# A nanobody against the B5 domain of phenylalanine--tRNA ligase

The target is the B5 domain of the phenylalanine--tRNA ligase beta subunit from Thermosynechococcus vestitus.

Target sequence: PLERTLTLRLEQVHRLLGAVVSEAEDSDEPAYLDPETVEELLSRLGFHLSRQETLEDELVVWSVTVPPYRFRDIEREVDLIEEIARLYGYDRFEE

Starting nanobody, numbered sequentially rather than by an antibody scheme: DVQLQASGGGSVQAGGSLRLSCVASQNVDTFMITGWYRQVPGSQRERVALIINDFKDYAGSVEGRFTISRDNAKNSIYLQMNNLKPEDSAVYYCRALYGQYYWGQGTQVTVSS

Structure prediction before any mutation:
């Protein structure tokens, strides 16, 4: 194929990777990766992300274009999530 | 540095089972990502199974036959392989992410028809 497009759901990023360490230590509520951070991280790796239209404002879903040189290792949503975890840094997530 | 030692490979007839073990030099709960990969000579390594935190994922070719798991008490990551097929023959490697990726040495699995 000339091009591969995958669906990436922010809720899956949050579900698999969990909360991040908060800068504001005066809150007990967990913080999660925001969509702008996901976009920045993946764009640095050569992916092109465009947000899909959704009926709910808090529901963020992207169409992610995978460059051909990444076809062998980026086949599914979980592969993108692994890249996010790797680039963001494992020690920046809470348990 | 993290050290990983894979074992449990061997020869088995088609339809049989094997359990691979990967013993880590530290508590496996400290790894955000762990996985099993396999490689046939002349080919690239392919991911067979993956754990991200509590989420497990498998290659389509092994779905329903292989199970990845962790045992924190034994600092171990396992791959239970059931209903083995000749195409599962490969060298199997474990991998873990802790700041950077670390690989175990390979363990050979040979499935005869």
């Amino acid at each position: 194929p000339l091009e591969r497009t995958l669906t990436l759901r922010l809720e899956q990023v949050h579900r698999l990777l969990g909360a991040v360490v908060s800068e504001a230590e005066d809150s007990d509520e967990p913080a999660y990766l925001d969509p702008e951070t996901v976009e920045e991280l993946l764009s640095r790796l050569g992916f092109h992300l465009s947000r899909q239209e959704t009926l709910e404002d808090e529901l963020v879903v992207w169409s992610v274009t995978v460059p051909p040189y990444r076809f062998r290792d980026i086949e599914r949503e979980v592969d993108l999530i692994e890249e996010i975890a790797r680039l963001y840094g494992y020690d920046r997530f809470e348990e | 540095d993290v050290q990983l030692q894979a074992s449990g490979g061997g020869s088995v007839q088609a339809g049989g089972s094997l359990r691979l073990s990967c013993v880590a030099s530290q508590n496996v709960d400290t790894f955000m990502i762990t996985g099993w990969y396999r490689q046939v000579p002349g080919s690239q390594r392919e991911r067979v199974a993956l754990i991200i935190n509590d989420f497990k994922d498998y290659a389509g070719s092994v779905e329903g036959r292989f199970t990845i798991s962790r045992d924190n008490a034994k600092n171990s990551i396992y791959l239970q392989m059931n209903n083995l097929k000749p195409e599962d023959s490969a060298v199997y490697y474990c991998r873990a992410l802790y700041g950077q990726y670390y690989w175990g040495q390979g363990t050979q699995v040979t499935v005869s028809s």

Every structure and every change in binding described here is computed, and none is measured.

## The three CDR loops

Design 1 alters the binder's M32 in CDR1 and D57 in CDR2. Neither has known contacts, because the starting nanobody cannot be placed reliably on the target. Does M32Y/D57A bring about stronger predicted binding than that of the start?

Prediction: No, binding weakens. The variant has no dependable placement either, so contacts cannot explain the difference. The start remains the parent, the best design so far, on which the next is built.

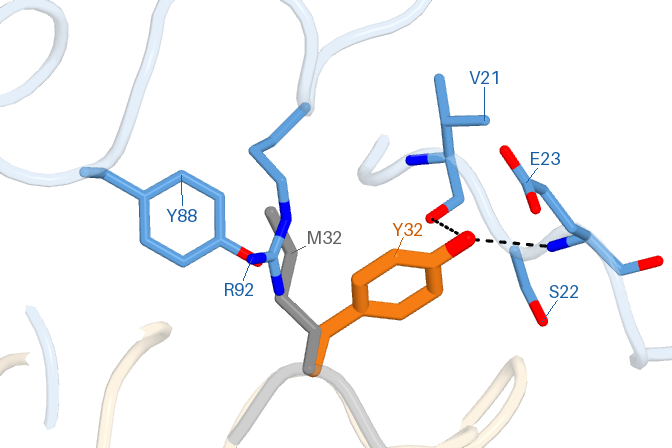
Overlay of M32Y near target V21, S22, E23, Y88 and R92, with the old side chain gray, the new one orange and target residues blue. In every panel, a dashed line is a polar contact in that particular model; some don't hold up in repeat predictions, and the text doesn't count them.

Design 2 changes F31 in CDR1 and G99 in CDR3, whose contacts are likewise unknown. Is F31K/G99R a predicted gain, loss or wash?

Prediction: A large gain, and a defined complex emerges. K31 hydrogen-bonds to the backbone of target F93 and E94 and lies against E95. R99 touches target G89 and forms a salt bridge with D91, though it sits near the positive R92. The added positive charges plausibly suit this acidic loop, but the comparison cannot divide the credit. This design becomes the parent.

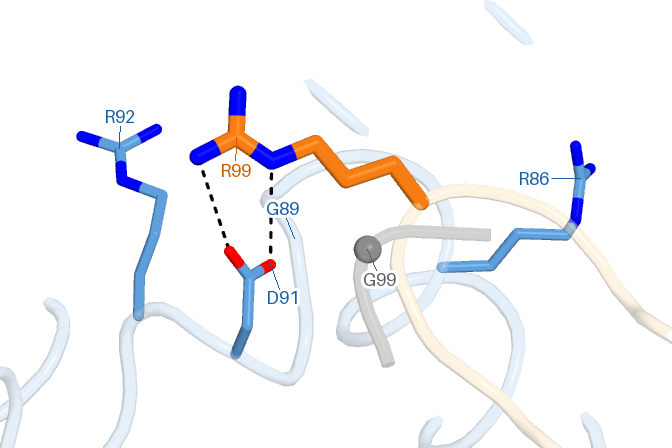
Overlay of G99R with target R86, G89, D91 and R92.

## The target's helices and adjoining loop

In CDR2, F55 rests against the hydrophobic target residues L16 and V78. Does F55Y, design 3, do anything to predicted binding at all?

Prediction: Not really, it is about neutral. Y55 keeps both contacts, and binder N53 gains a hydrogen bond to the backbone of target L16. The ring seems to serve equally well with or without a hydroxyl. The parent keeps F55.

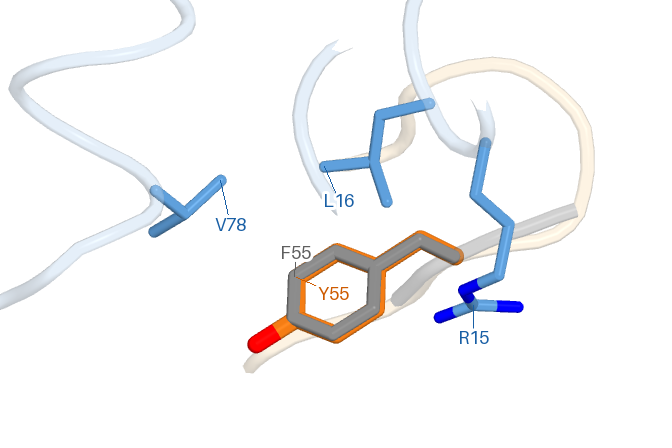
F55Y beside target R15, L16 and V78.

Y101 in CDR3 hydrogen-bonds to target E83 and leans on R86. In design 4, is Y101S expected to help or hurt?

Prediction: It hurts badly, and the binder's position becomes uncertain. Serine retains a hydroxyl but is probably too short to reach the acidic partner, and it has no ring to lay against the arginine. Y101 stays.

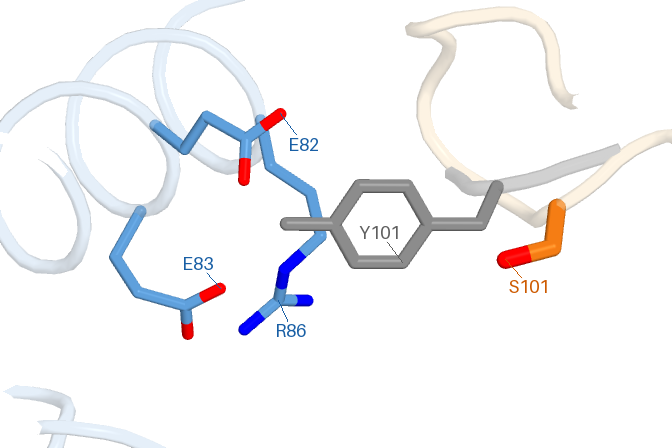
Overlay of Y101S with target E82, E83 and R86.

Design 5 replaces the same tyrosine together with M32, which contacts target Y90 and D91. Is the M32V/Y101R variant predicted to be a poorer binder than the parent?

Prediction: Yes, a far poorer one, with no reliable complex. Arginine might look suited to target E83, but it would also bring positive charge near R86. Given design 4, losing the tyrosine could be explanation enough, although M32V is not isolated here. Neither substitution is kept.

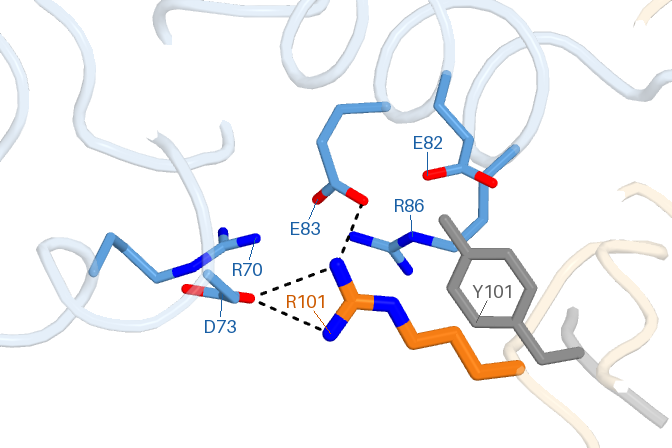
Y101R with target R70, D73, E82, E83 and R86.

Binder K31 bonds to the backbone of target F93 and E94 and touches E95. Does K31L, design 6, impair modelled binding?

Prediction: Yes, severely, and the nanobody loses its defined position. Leucine offers a nonpolar surface but no charge or side-chain hydrogen bond, which suggests that the lysine's amino group matters at this loop. K31 is retained.

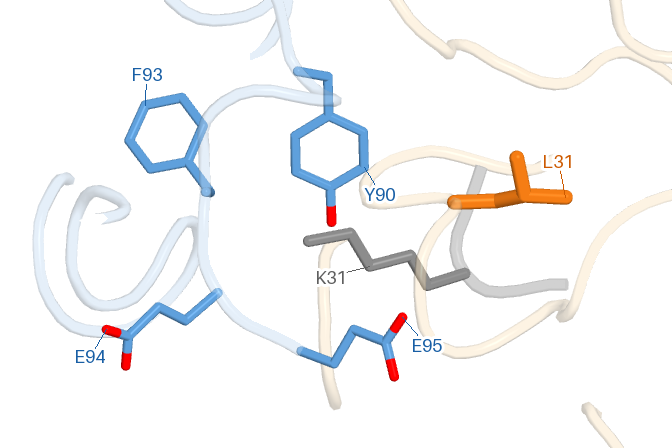
Overlay of K31L with target Y90, F93, E94 and E95.

Design 7 changes F55, which covers target L16 and V78, and CDR3's L97, which meets target R86 and Y90. Does F55Y/L97F bring about stronger predicted binding than the parent's?

Prediction: No, binding weakens. Y55 keeps its partners, while F97 touches only target R86. Binder T34 picks up target Y90, and binder N53 bonds to the backbone of target L17. However, binder I52 leaves target L16, and binder Y98 loses its backbone hydrogen bond with target Y90 and its contact with D91. Since F55Y alone is neutral, the bulkier F97 is the likely cause, perhaps by shifting its neighbours. The parent stands.

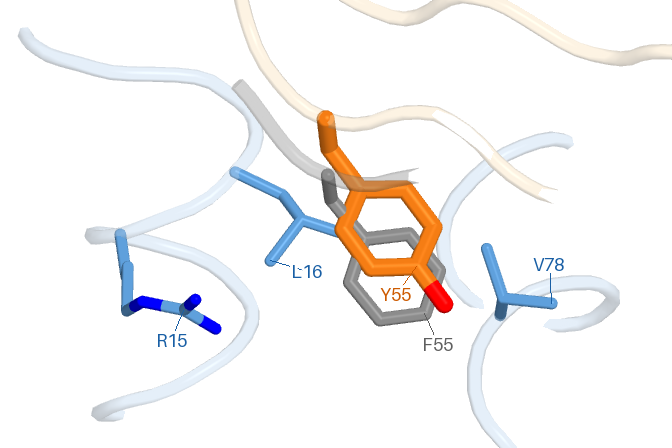
F55Y in the double variant, with target R15, L16 and V78.

## Around the target's C-terminal stretch

D29 in CDR1 lies close to target E95, another negative charge. A quick check on D29S, design 8: predicted gain, loss or wash?

Prediction: Gain. S29 makes no lasting contact with the target, so the benefit probably comes from relieving repulsion. A substitution can be useful without adding an interaction of its own. D29S joins F31K/G99R in the new parent.

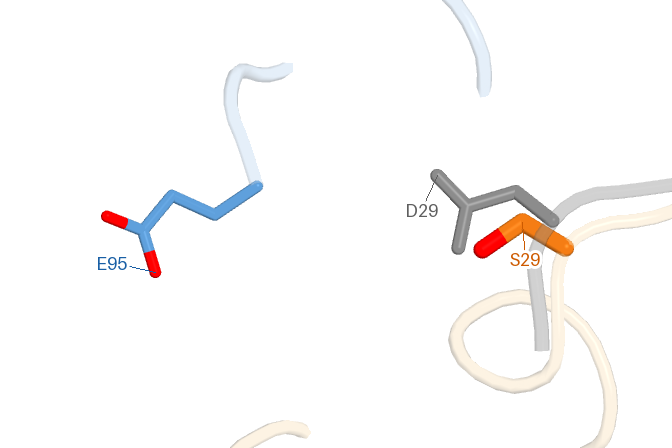
D29S near target E95.

Design 9 returns to binder F55, over target L16 and V78, and binder L97, against target R86 and Y90. Does F55M/L97E do anything to computed binding?

Prediction: Yes, it weakens it greatly, leaving no trustworthy arrangement. Glutamate could in principle pair with target R86, but burying a charge in place of leucine may be costly, and methionine gives up a flat ring. Either could be responsible, and both are dropped.

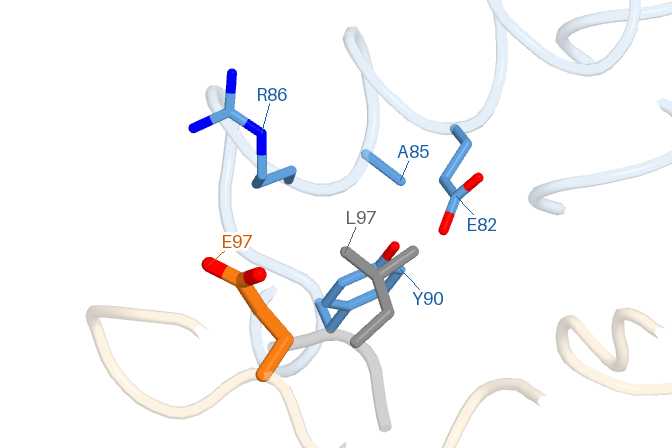
L97E with target E82, A85, R86 and Y90.

Binder M32 still lies against target Y90 and D91. In design 10, is M32A predicted to help or hurt?

Prediction: It hurts a great deal, and the complex is no longer well defined. Alanine's lone methyl group is probably too small to cover the ring of target Y90. The parent is unchanged.

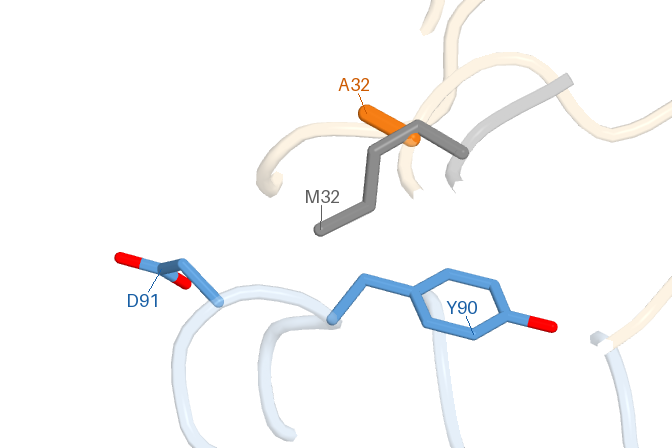
M32A beside target Y90 and D91.

Design 11 replaces that methionine along with R99, which touches target G89 and the like-charged R92 and forms a salt bridge with D91. Is the M32V/R99W variant expected to be a poorer binder than the parent?

Prediction: No, it is a far better binder. V32 and W99 both settle against target Y90. Binder K31 gains contact with target F93 while losing its bond to the E94 backbone. Binder I52 moves from target E82 to V78, and target E82 trades a hydrogen bond from binder T34 for contact with binder I33.

Surrounding target Y90 with hydrophobic side chains, and removing a positive charge near R92, may outweigh the lost salt bridge. Neither substitution is tested alone, so the credit belongs to the pair. Both enter the parent.

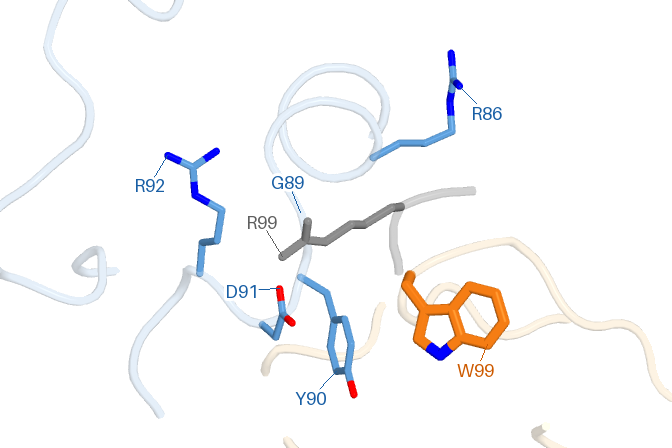
R99W with target R86, G89, Y90, D91 and R92.

## The surface from target R76 to E95

D57 in CDR2 forms a salt bridge with target R76 and touches V78. Does D57Y, design 12, impair predicted binding?

Prediction: No, binding is left about intact. Y57 lies against target L16 and V78, and the backbone of binder Y58 bonds to target R76. Binder F55 shifts from target V78 to R15, and binder N53 loses its bond to that arginine's backbone. The new contacts appear to offset the lost ones. The parent keeps D57.

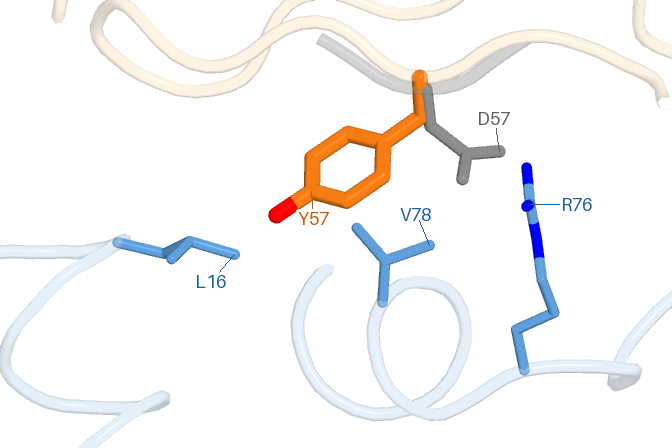
D57Y with target L16, R76 and V78.

Design 13 lengthens the same aspartate and enlarges L97, which now contacts only target R86. Does D57E/L97F bring about stronger modelled binding than the parent's?

Prediction: No, binding weakens sharply, and no clear placement survives. L97F also features in design 7, so crowding at position 97 is a reasonable suspicion. The longer acid may fit poorly too, despite keeping its charge. Neither is adopted.

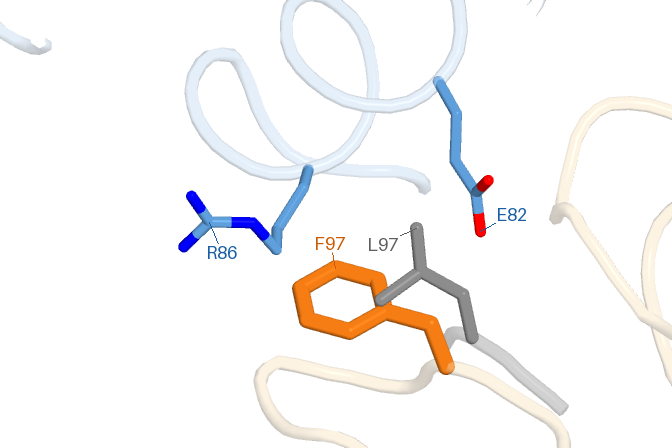
Overlay of L97F with target E82 and R86.

In CDR3, L97 meets target R86, and its neighbour Y98 meets target Y90. A quick check on L97P/Y98F, design 14: predicted gain, loss or wash?

Prediction: A large loss, with the binding geometry unresolved. Proline restricts the backbone and removes an amide hydrogen, so it may distort the loop. Any effect of losing the tyrosine hydroxyl cannot be separated from that. Both are discarded.

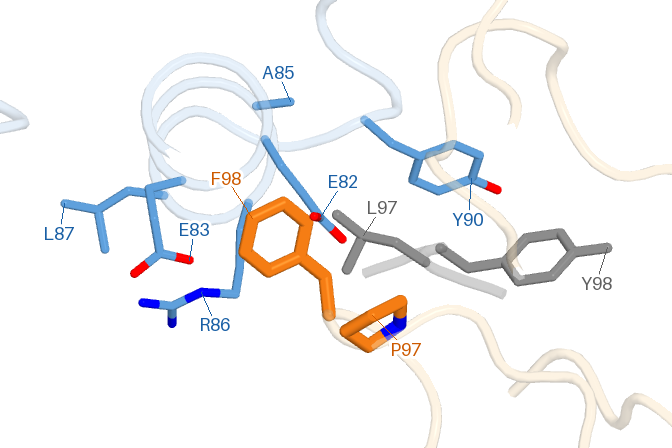
Overlay of L97P/Y98F with target E82, E83, A85, R86, L87 and Y90.

Binder K31 now bonds to the backbone of target F93 and lies along F93 and E95, while binder Y98 touches target Y90. Does K31F/Y98L, design 15, change predicted binding at all?

Prediction: Yes, it weakens it greatly, and the binder cannot be positioned with confidence. Like leucine in design 6, phenylalanine lacks the lysine's amino group. That may account for the result, leaving the effect of Y98L unknown. The parent stands.

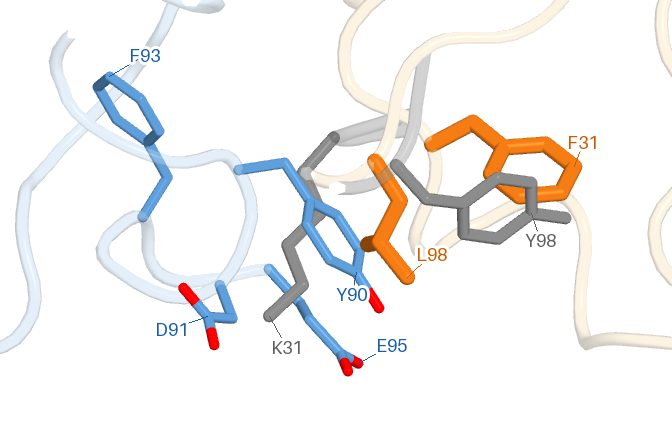
Overlay of K31F/Y98L with target Y90, D91, F93 and E95.

Design 16 replaces two binder aromatics, F55 over target L16 and V78, and Y98 beside target Y90. Is F55L/Y98S expected to help or hurt?

Prediction: It hurts heavily, and no dependable complex forms. Smaller side chains probably leave these two patches less well covered, though their shares of the loss are unknown. Both rings stay.

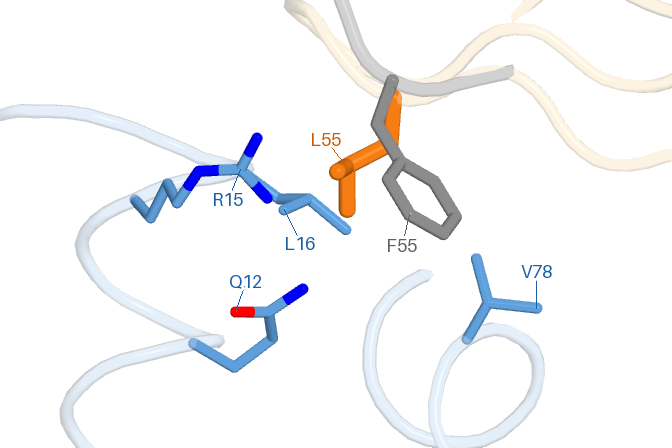
Overlay of F55L with target Q12, R15, L16 and V78.

Design 17 alters binder L97, against target R86, and binder W99, against target Y90. Is the L97F/W99R variant a poorer predicted binder than the parent?

Prediction: Yes, far poorer, and its placement is uncertain. It combines the suspect phenylalanine with a reversal of half of design 11. Arginine at 99 supports a defined complex in earlier parents, so it may not explain the whole loss. Neither substitution is carried forward.

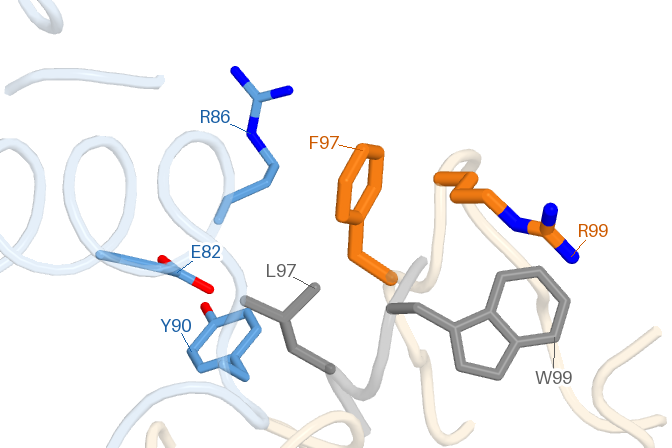
L97F/W99R with target E82, R86 and Y90.

## CDR2 and the base of CDR3

R95, at the start of CDR3, forms a salt bridge with target E82. Binder D57 forms another with target R76 and touches V78. Does D57A/R95N, design 18, impair computed binding?

Prediction: Yes, binding is greatly impaired. A57 only grazes target R76, and N95 finds no consistent partner. Removing both salt bridges is the likely cause. Design 12 suggests that the bridge from position 57 is replaceable, but tyrosine supplies packing that alanine cannot, so R95N cannot take all the blame. The parent is retained.

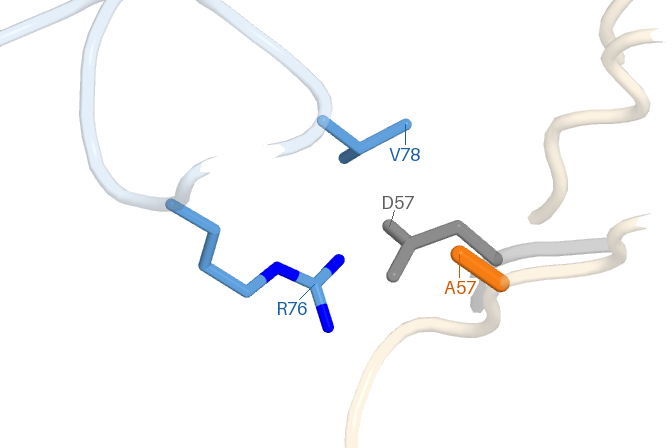
D57A beside target R76 and V78.

Design 19 changes binder F55, on target L16 and V78, and binder R95, paired with target E82. Does F55W/R95T bring about stronger predicted binding than the parent's?

Prediction: No, binding is much weaker, without a reliable structure. Both designs that replace R95 fare badly, which is consistent with an important salt bridge, although tryptophan may also be too large at 55. Neither substitution is kept.

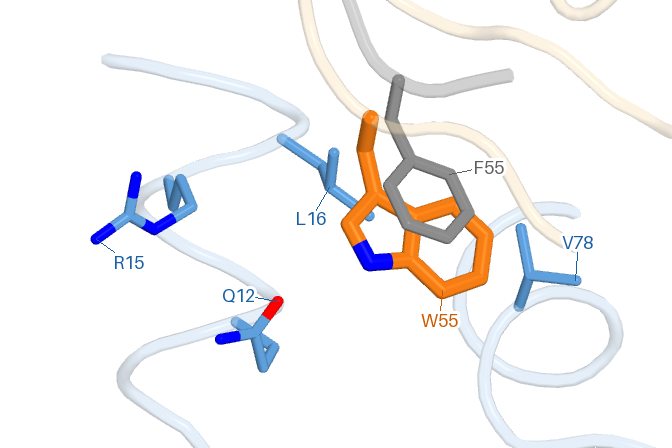
F55W with target Q12, R15, L16 and V78.

## The whole interface

The best design overall is design 11, which carries D29S/F31K/M32V/G99W relative to the start. It is predicted to bind far better than the starting nanobody, through a confidently modelled interface.

Final sequence: DVQLQASGGGSVQAGGSLRLSCVASQNVSTKVITGWYRQVPGSQRERVALIINDFKDYAGSVEGRFTISRDNAKNSIYLQMNNLKPEDSAVYYCRALYWQYYWGQGTQVTVSS

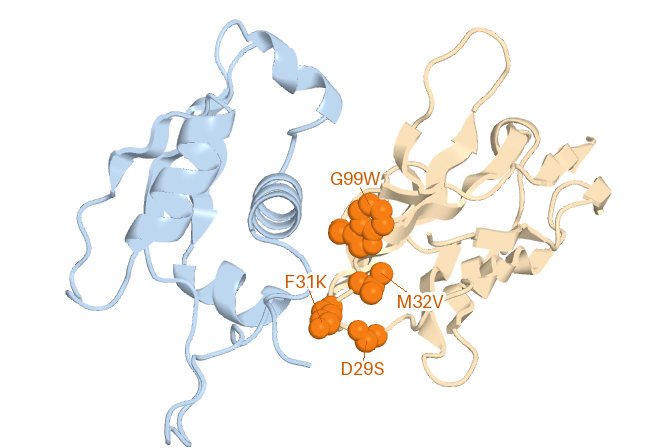
The final complex, with the target pale blue, the binder pale orange and the side chains of D29S/F31K/M32V/G99W as orange spheres.

At the target's C-terminal loop, the predictions favor lysine at binder position 31 to bond with the backbone, and a neutral serine at 29 in place of an acid near target E95. Around target Y90 they favor a hydrophobic and aromatic cluster of binder V32, Y98 and W99, with the valine and tryptophan supported as a pair.

Along the helix bearing target E82 and R86, they favor tyrosine at binder position 101 and, on the evidence of double substitutions, arginine at 95 and leucine at 97. The patch at target L16 and V78 takes binder I52 and either phenylalanine or tyrosine at 55, while position 57 accepts aspartate or tyrosine. Binder Q44, R47 and L50 also contact the target but, like I33, I52 and N53, are never varied.

The predictions argue most directly against leucine at binder position 31, alanine at 32 and serine at 101. With less certainty, because the substitutions come in pairs, they also discourage replacing R95, removing the ring at 55 or 98, and putting a bulky ring, an acid or proline at 97.